Side-chain changes in a nanobody against a Klebsiella transcriptional regulator

The starting design is a nanobody (VHH) modelled against a winged helix-turn-helix transcriptional regulator from Klebsiella, or possibly one domain of it. All structures and outcomes here come from prediction, and none has been checked by experiment.

Target: MEETGKTAAGKSPLSSKNEILSGCQAQTIFNHITSKWGVKTIIVLMQGELRFSQLKRHLHNITDRMLIKTLHELEEDGLICREFNETERNKAFYSLSSEGNELAVILKSVTEWVQSFSTRSS

Starting design: EVQLVESGGGLVQTGGSLRLSCTASGSGKFGATMGWYRQVPGTQYELVAGIMSGRRIKYEDSVKGRFTISRDNAKNTLYLQMNSLKPEDTGMYYCAGSFPGYPDMSWGQGTQVTVSS

Folding the sequences together gives this model.
């Protein structure tokens, strides 16, 4: 109970839970945003809102089924928004939510770190 | 395919109110994005009100403060409360909604709203 008095007693958050995150919702979101297509979709949307066909063009080799699934998951997580087309009633645009933009900056930094790391001589 | 059914339209005098309802038939449940479009025959459709991804609400400028969009997830129903109606609001009103597994929006058949002067 005294601060830090028992850090060695196997009460380490990492050792005692054997998980990076706690809570089912957090684990679910983490899985979505760390997936191959989840990361790529979020980063591609940094350029602005895109229609489904435009997203598919940017996401090389993704199938329709996988893109639909990815967009649904990210929308349910609150990381992207599906917006109505004002003149084409059956078409939608996708964009990052406020929270999605915050995450996209973080993910972009991760990709930049990886690129830098992969080109280091050491 | 999911079918959307609108109700609540009709004839009303200027200054009156109507409440539009929209339900999905069958086992379809609305996704996070849903809204209302309207059209005067021979013109373009325009988005009147939308709930974007369950959190952002957008209104066409001419209806702000007069119309309120809402949903009841337990009843799988989308509503549009229309107050202070004007003759300019006359048109066919269509419900639109997203559904899991579909990339685009589904539409209903529409319900007529007519505002007399």

Numbering runs sequentially along each chain and follows no antibody scheme. The nanobody's CDR1 and CDR2 loops meet the target's helical Glu75 and its strand carrying Arg82 and Phe84. Framework residues Tyr37, Tyr45, Leu47 and Trp107 gather around the target's Phe84 and loop residue Arg89, while CDR3 reaches across to its Phe52, Ile68 and Tyr94. This design is the first running best.

The first variant is Pro103Val/Asp104Pro, in CDR3. Pro103 rests against the target's Phe52 and Ile68, its backbone hydrogen bonding to Tyr94, and Asp104 touches the target's Asn90. Affinity is estimated to be lower than that of the running best, and the variant cannot be placed reliably. Moving a rigid proline along by one position may reshape the loop.

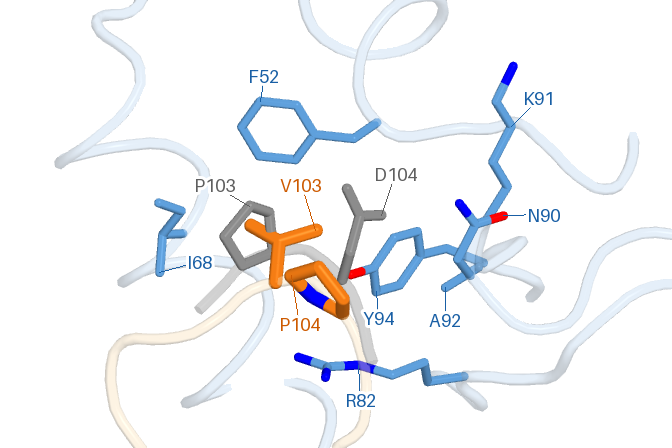
Pro103Val/Asp104Pro near the target's Phe52, Ile68 and Asn90, with old side chains gray, new ones orange and target residues blue. The close-ups each come from a single predicted structure, whose polar contacts are dashed; the text counts only contacts that most of the models share.

Ser53His/Arg55His alters CDR2. Ser53 hydrogen bonds to the target's Glu75 and to the backbone of its Ile80 and Arg82, while Arg55 lies against the target's Gly78. In the prediction, the pair seems to hurt binding, leaving the pose uncertain. A histidine ring may not fit where serine's small hydroxyl does.

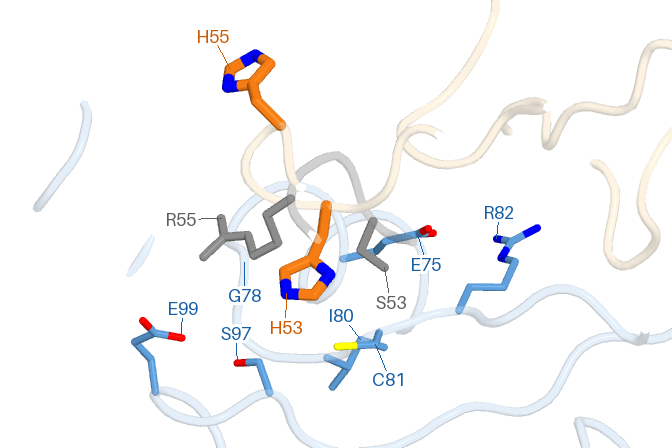
Ser53His/Arg55His with the target's Glu75, Gly78, Ile80 and Arg82.

Gly35Phe/Gly101Tyr replaces a CDR1 glycine that grazes the target's Phe84 and a CDR3 glycine that grazes its Ile68. Versus the running best, this is predicted to be the weaker binder. No dependable pose emerges, perhaps because one or both sites lack room for a ring.

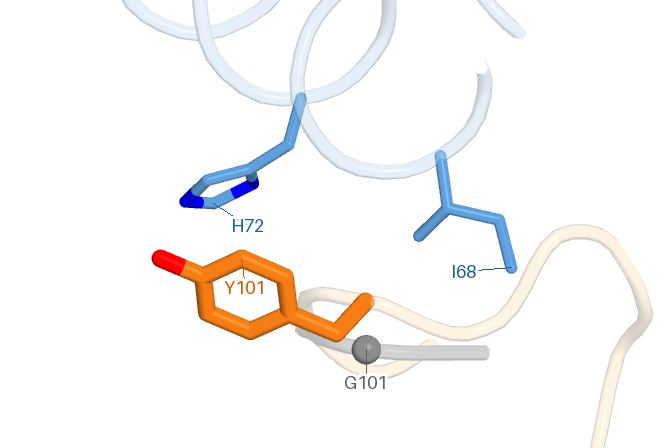
Gly101Tyr with the target's Ile68 and His72.

Next is Thr33His/Arg55Asn. In CDR1, Thr33 hydrogen bonds to the target's Glu75 and nestles against its Arg82 and Phe84; Arg55 contacts the target's Gly78. Binding is expected to decrease, and the placement becomes doubtful. Threonine offers both a hydroxyl and a methyl, which may suit this mixed surface, though either change could be responsible.

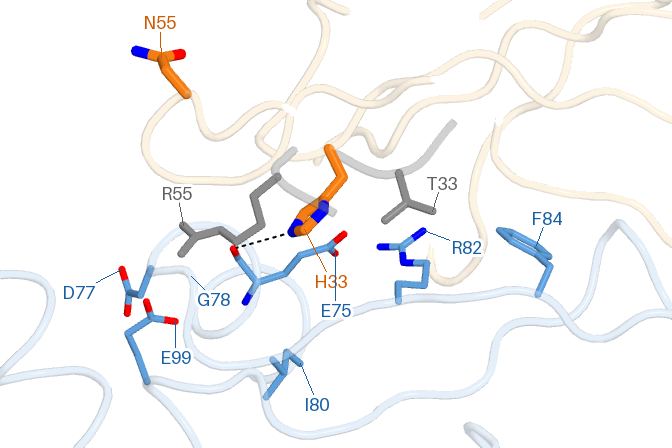
Thr33His/Arg55Asn with the target's Glu75, Gly78, Arg82 and Phe84.

Thr33Asn/Ser98Ile changes the same threonine along with CDR3's Ser98, which sits against the target's Arg82. Estimated affinity is below that of the running best, with no settled pose. Both replacements remove a hydroxyl and add bulk, possibly crowding that arginine.

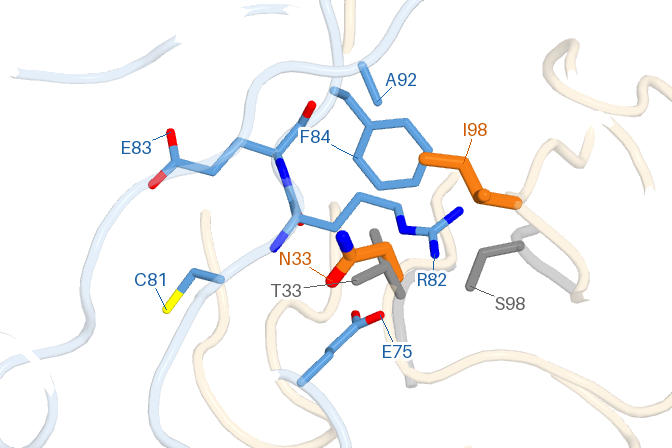
Thr33Asn/Ser98Ile laid onto the earlier design's pose, with the target's Glu75, Arg82 and Phe84.

In Arg56Thr/Asp104Lys, the original CDR2 arginine only brushes the target's Cys81, Glu83, Ser97 and Ser98, and the aspartate touches its Asn90. The pair appears to harm predicted binding, and the complex is poorly defined. A lysine near the target's Arg82 and Lys91 could be repelled.

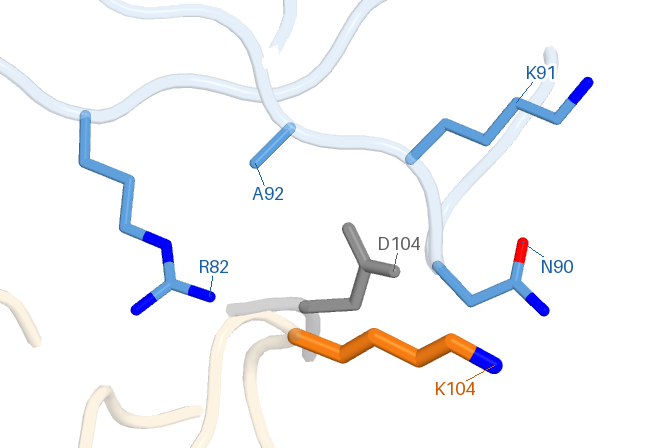
Asp104Lys with the target's Arg82, Asn90 and Lys91.

Asp104Glu lengthens the acid beside the target's Asn90 by one carbon. The variant is predicted to be about as good a binder as the running best, which stays in place. Glu104 makes only glancing contact with the target's Arg82, Asn90, Lys91 and Ala92. Keeping the negative charge in this basic neighborhood may be enough.

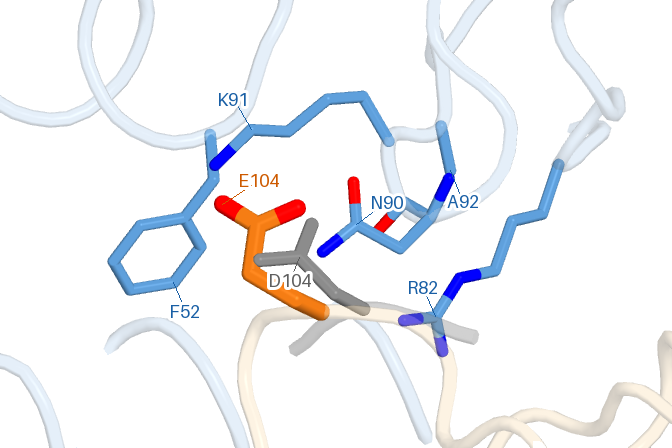
Asp104Glu with the target's Arg82, Asn90, Lys91 and Ala92.

Phe99Leu/Met105Leu falls within CDR3, where Phe99 has no consistent target contact and Met105 leans on the target's Phe84. Binding is expected to increase, and this becomes the running best. Leu99 still has no regular partner, but Leu105 fits against the target's Arg82, Phe84 and Ala92. The binder's Asp104 gains a backbone hydrogen bond to the target's Arg82 and contact with its Lys91. Branched leucine may fill this patch better than flexible methionine, although Leu99 could contribute through loop shape.

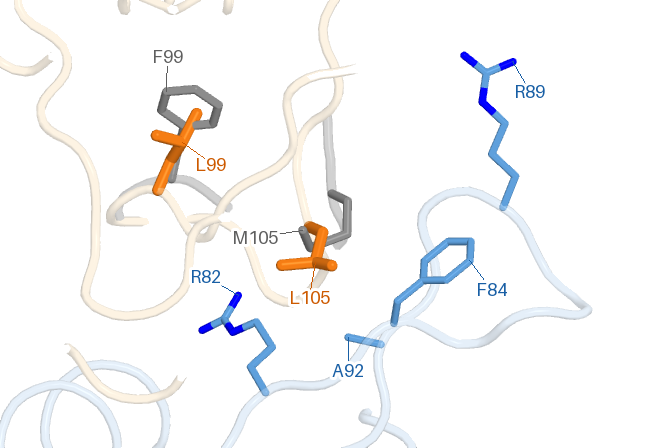
Phe99Leu/Met105Leu with the target's Arg82, Phe84 and Ala92.

Ser98Lys replaces a serine that now hydrogen bonds to the target's Glu75 as well as touching its Arg82. Affinity is estimated to be far lower than that of the running best, and no trustworthy pose remains. Lysine might in principle pair with the glutamate, but it is probably too long here and brings positive charge beside the arginine.

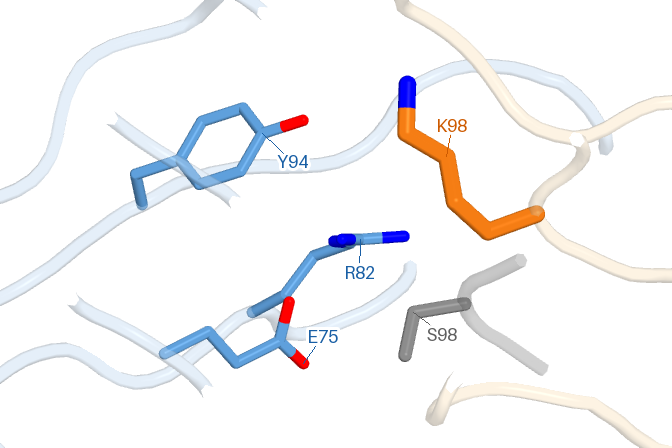
Ser98Lys with the target's Glu75, Arg82 and Tyr94.

In Met34Pro/Met52Arg, CDR1's Met34 has no lasting target contact, and CDR2's Met52 skims the target's Arg82 and Glu83. The pair seems to hurt predicted binding severely, and the nanobody's position is unresolved. Contacts do not explain this. Position 34 usually faces a nanobody's core, where proline could disrupt the strand.

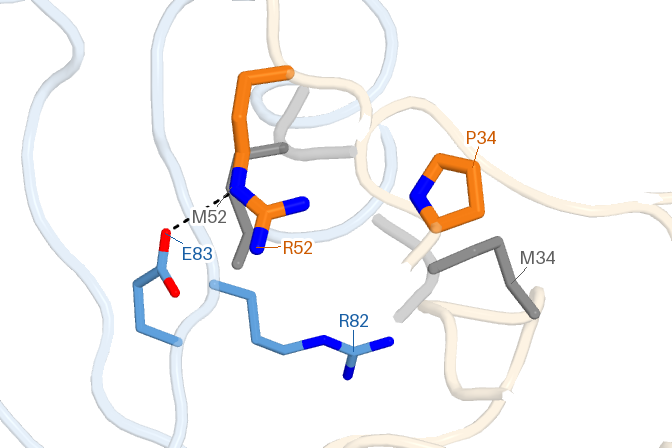
Met34Pro/Met52Arg with the target's Arg82 and Glu83.

Asp104Ala trims a residue that now touches the target's Asn90 and Lys91, hydrogen bonds to the backbone of its Ala92, and uses its own backbone to bond to the target's Arg82. This is predicted to be a much weaker binder, without a convincing pose. Since glutamate was tolerated earlier, the acid group probably helps anchor the loop.

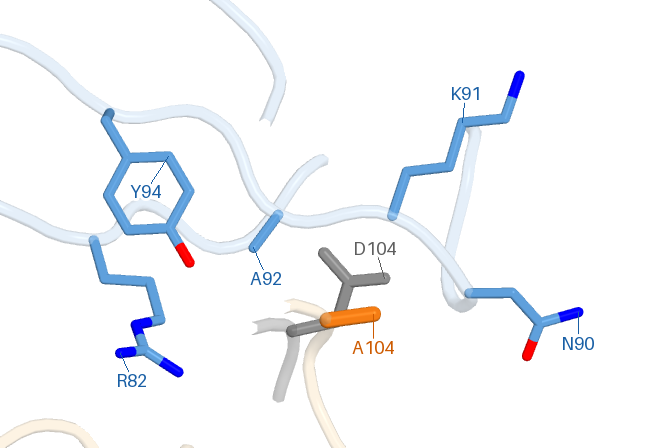
Asp104Ala with the target's Arg82, Asn90, Lys91 and Ala92.

Pro100Tyr/Tyr102Arg changes CDR3 where Pro100 contacts the target's His72 and the backbone of Tyr102 hydrogen bonds to its Arg82. Binding is expected to rise, and the pair joins the running best. Tyr100 lies against the target's His72 and Glu76, hydrogen bonding to the latter, while the backbones of the binder's Arg102 and Leu99 both bond to that histidine. The loop appears to settle onto the helix, though neither change can be credited alone.

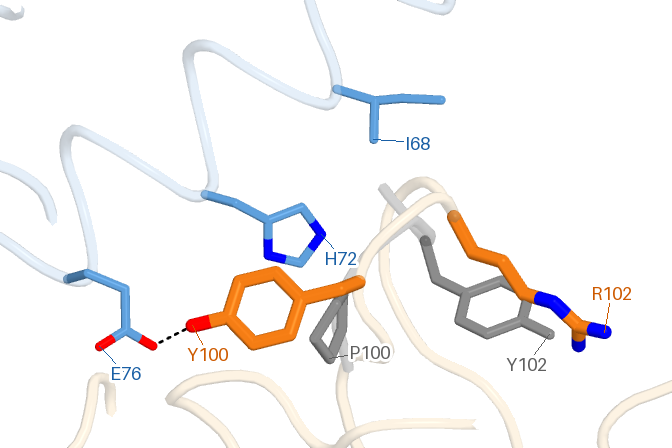
Pro100Tyr/Tyr102Arg with the target's Ile68, His72 and Glu76.

Gly31Thr/Thr33Arg is in CDR1. Gly31 has no stable partner, whereas Thr33 hydrogen bonds to the target's Glu75 and Arg82 backbone and touches its Phe84. Estimated affinity falls far below that of the running best, and the pose is unreliable. Arginine may overfill the threonine's site, or the loop may need glycine's flexibility.

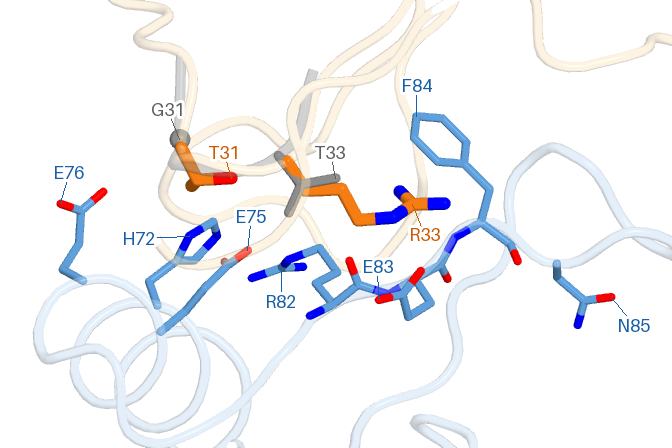
Gly31Thr/Thr33Arg laid onto the earlier design's pose, with the target's Glu75, Arg82 and Phe84.

Ser53Arg/Gly101Val replaces a serine lying against the target's Glu75 and a glycine just within reach of its Ile68 and His72. The pair seems to damage predicted binding greatly, giving no clear arrangement. As with the earlier replacements at these positions, added bulk is a plausible cause.

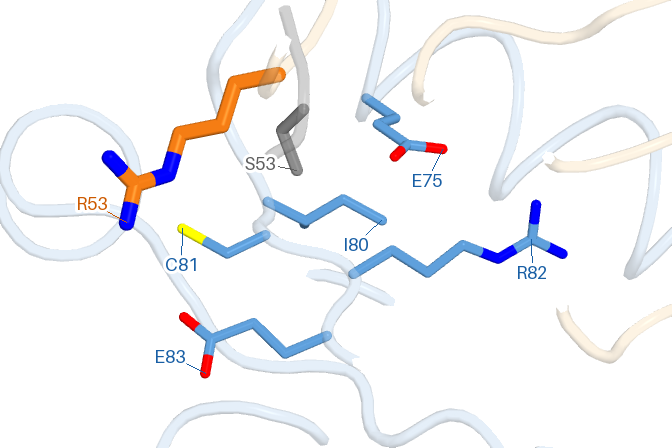
Ser53Arg with the target's Glu75, Ile80 and Arg82.

In Ala32Tyr/Arg56Tyr, CDR1's Ala32 abuts the target's Glu75, and Arg56 now forms a salt bridge with its Glu83. Versus the running best, this is predicted to be much the weaker binder. Tyr32 spreads over the target's His72, Glu75 and Glu76, while Tyr56 touches its Cys81 without the salt bridge. The binder's Pro103 gains a backbone hydrogen bond to the target's Tyr94, and Asp104 a salt bridge to its Lys91, but Leu99, Tyr100 and Arg102 lose their hydrogen bonds to the helix. Tyr32 may be displacing CDR3, so wider contact need not mean a better fit.

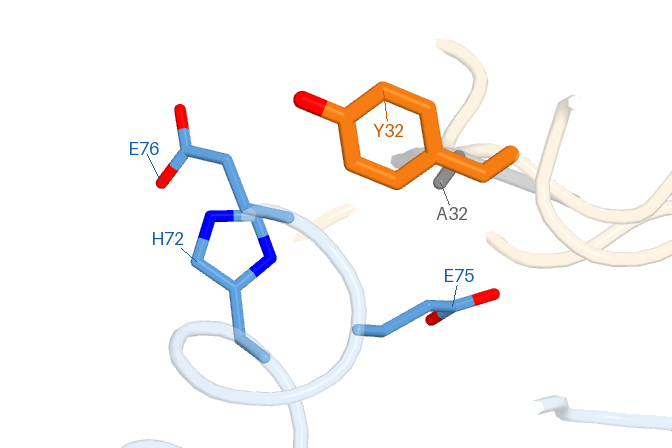
Ala32Tyr with the target's His72, Glu75 and Glu76.

Ala32Lys/Arg102Lys changes the alanine beside the target's Glu75 and the arginine whose backbone bonds to its His72. Binding is expected to decrease sharply. Lys32 touches the target's Glu75 and Glu76 without a salt bridge, and the backbones of Lys102 and Pro103 bond to the target's Arg82 and Tyr94, respectively. The binder's Thr33, Leu99 and Asp104 lose hydrogen bonds to the target's Glu75, His72 and Arg82, in that order. Again, a large residue at position 32 may unsettle its neighbors.

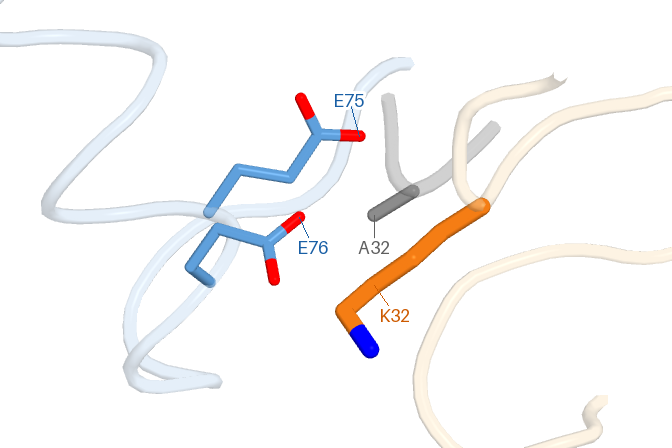
Ala32Lys with the target's Glu75 and Glu76.

Leu105Asp replaces the leucine that lies against the target's Phe84 and Ala92 and shares a backbone hydrogen bond with its Asn90. Affinity is estimated to be far lower, and the variant finds no secure placement. Burying a charge against nonpolar groups is probably costly, even next door to a position that favors an acid.

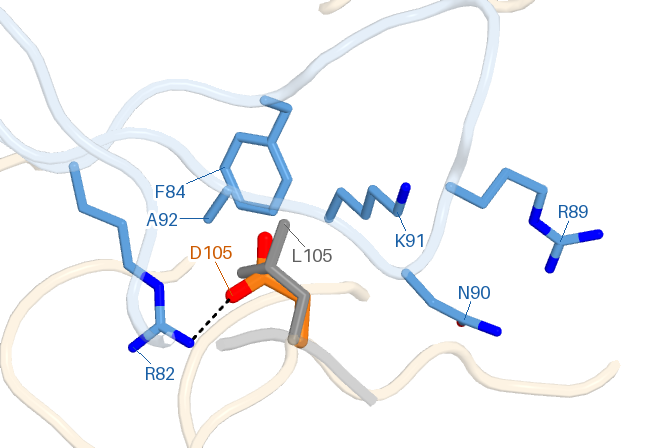
Leu105Asp with the target's Phe84, Asn90 and Ala92.

Thr33Asp/Leu99Ile alters the threonine bonded to the target's Glu75 and Arg82 backbone, and the leucine whose backbone bonds to its His72. The pair seems to hurt predicted binding heavily, leaving the pose in doubt. Aspartate would likely repel the glutamate, and isoleucine's branching near the backbone could also strain CDR3.

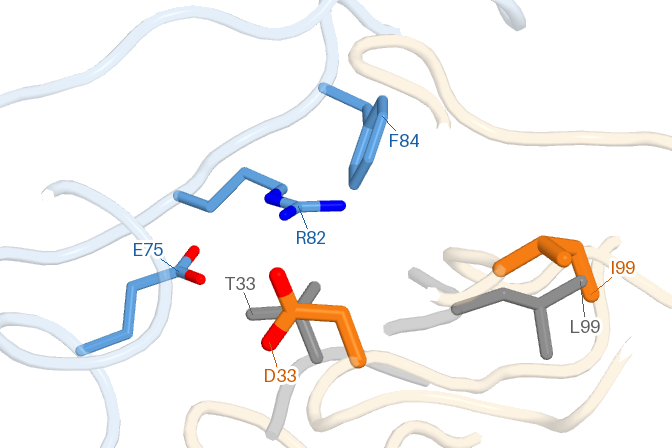
Thr33Asp/Leu99Ile with the target's Glu75, Arg82 and Phe84.

Met52Arg changes a methionine that now contacts the target's Phe84. The variant is predicted to be the stronger binder and becomes the running best. Arg52 forms a salt bridge with the target's Glu83 and the binder's Arg56 gains one with its Glu99, although Asp104 no longer presses against the target's Ala92. Charge pairing on this acidic patch likely explains the gain. It also points to Met34Pro as the trouble in the earlier pair, though the surrounding design has since changed.

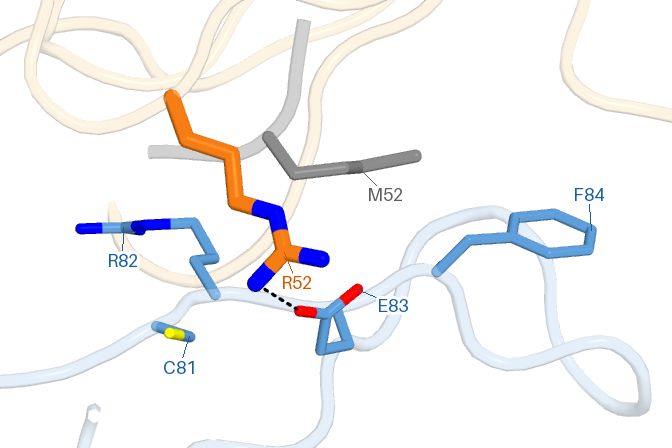
Met52Arg with the target's Arg82, Glu83 and Phe84.

The overall best design carries Met52Arg/Phe99Leu/Pro100Tyr/Tyr102Arg/Met105Leu. It is predicted to bind far better than the start, with a confidently modelled interface.

Final design: EVQLVESGGGLVQTGGSLRLSCTASGSGKFGATMGWYRQVPGTQYELVAGIRSGRRIKYEDSVKGRFTISRDNAKNTLYLQMNSLKPEDTGMYYCAGSLYGRPDLSWGQGTQVTVSS

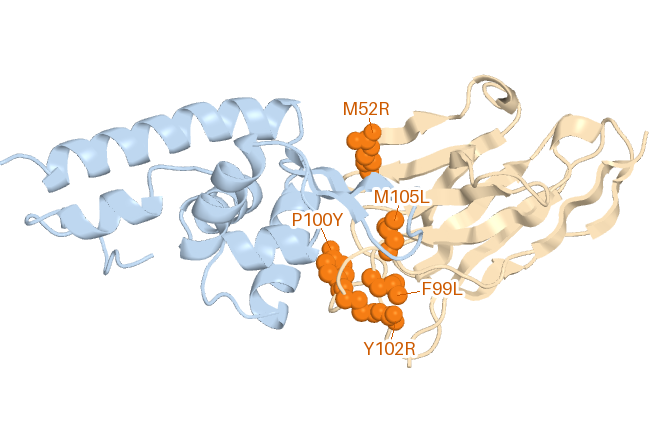
The whole final complex, with the target pale blue, the binder pale orange and side chains that differ from the start as orange spheres.

For this target, the predictions favor nonpolar cover for its Phe84, supplied by the binder's Leu105, Tyr37, Tyr45 and Trp107, with the last two also holding the target's Arg89. They favor an acid at binder position 104 near the target's Lys91, and arginines at 52 and 56 facing its Glu83 and Glu99. Pro103 covers the target's Phe52 and Ile68, while the binder's Tyr100 and neighboring backbone engage the target's His72 and Glu76.

Around the target's Glu75 and Arg82, the predictions favor small binder residues: Ala32, Thr33, Ser53 and Ser98. They weigh against enlarging these or the binder's Gly35 and Gly101, and against proline at 34, although most of that evidence comes from paired changes. The clearest things to avoid, each predicted from a single change, are lysine at binder position 98, losing the acid at 104 and putting an acid at 105.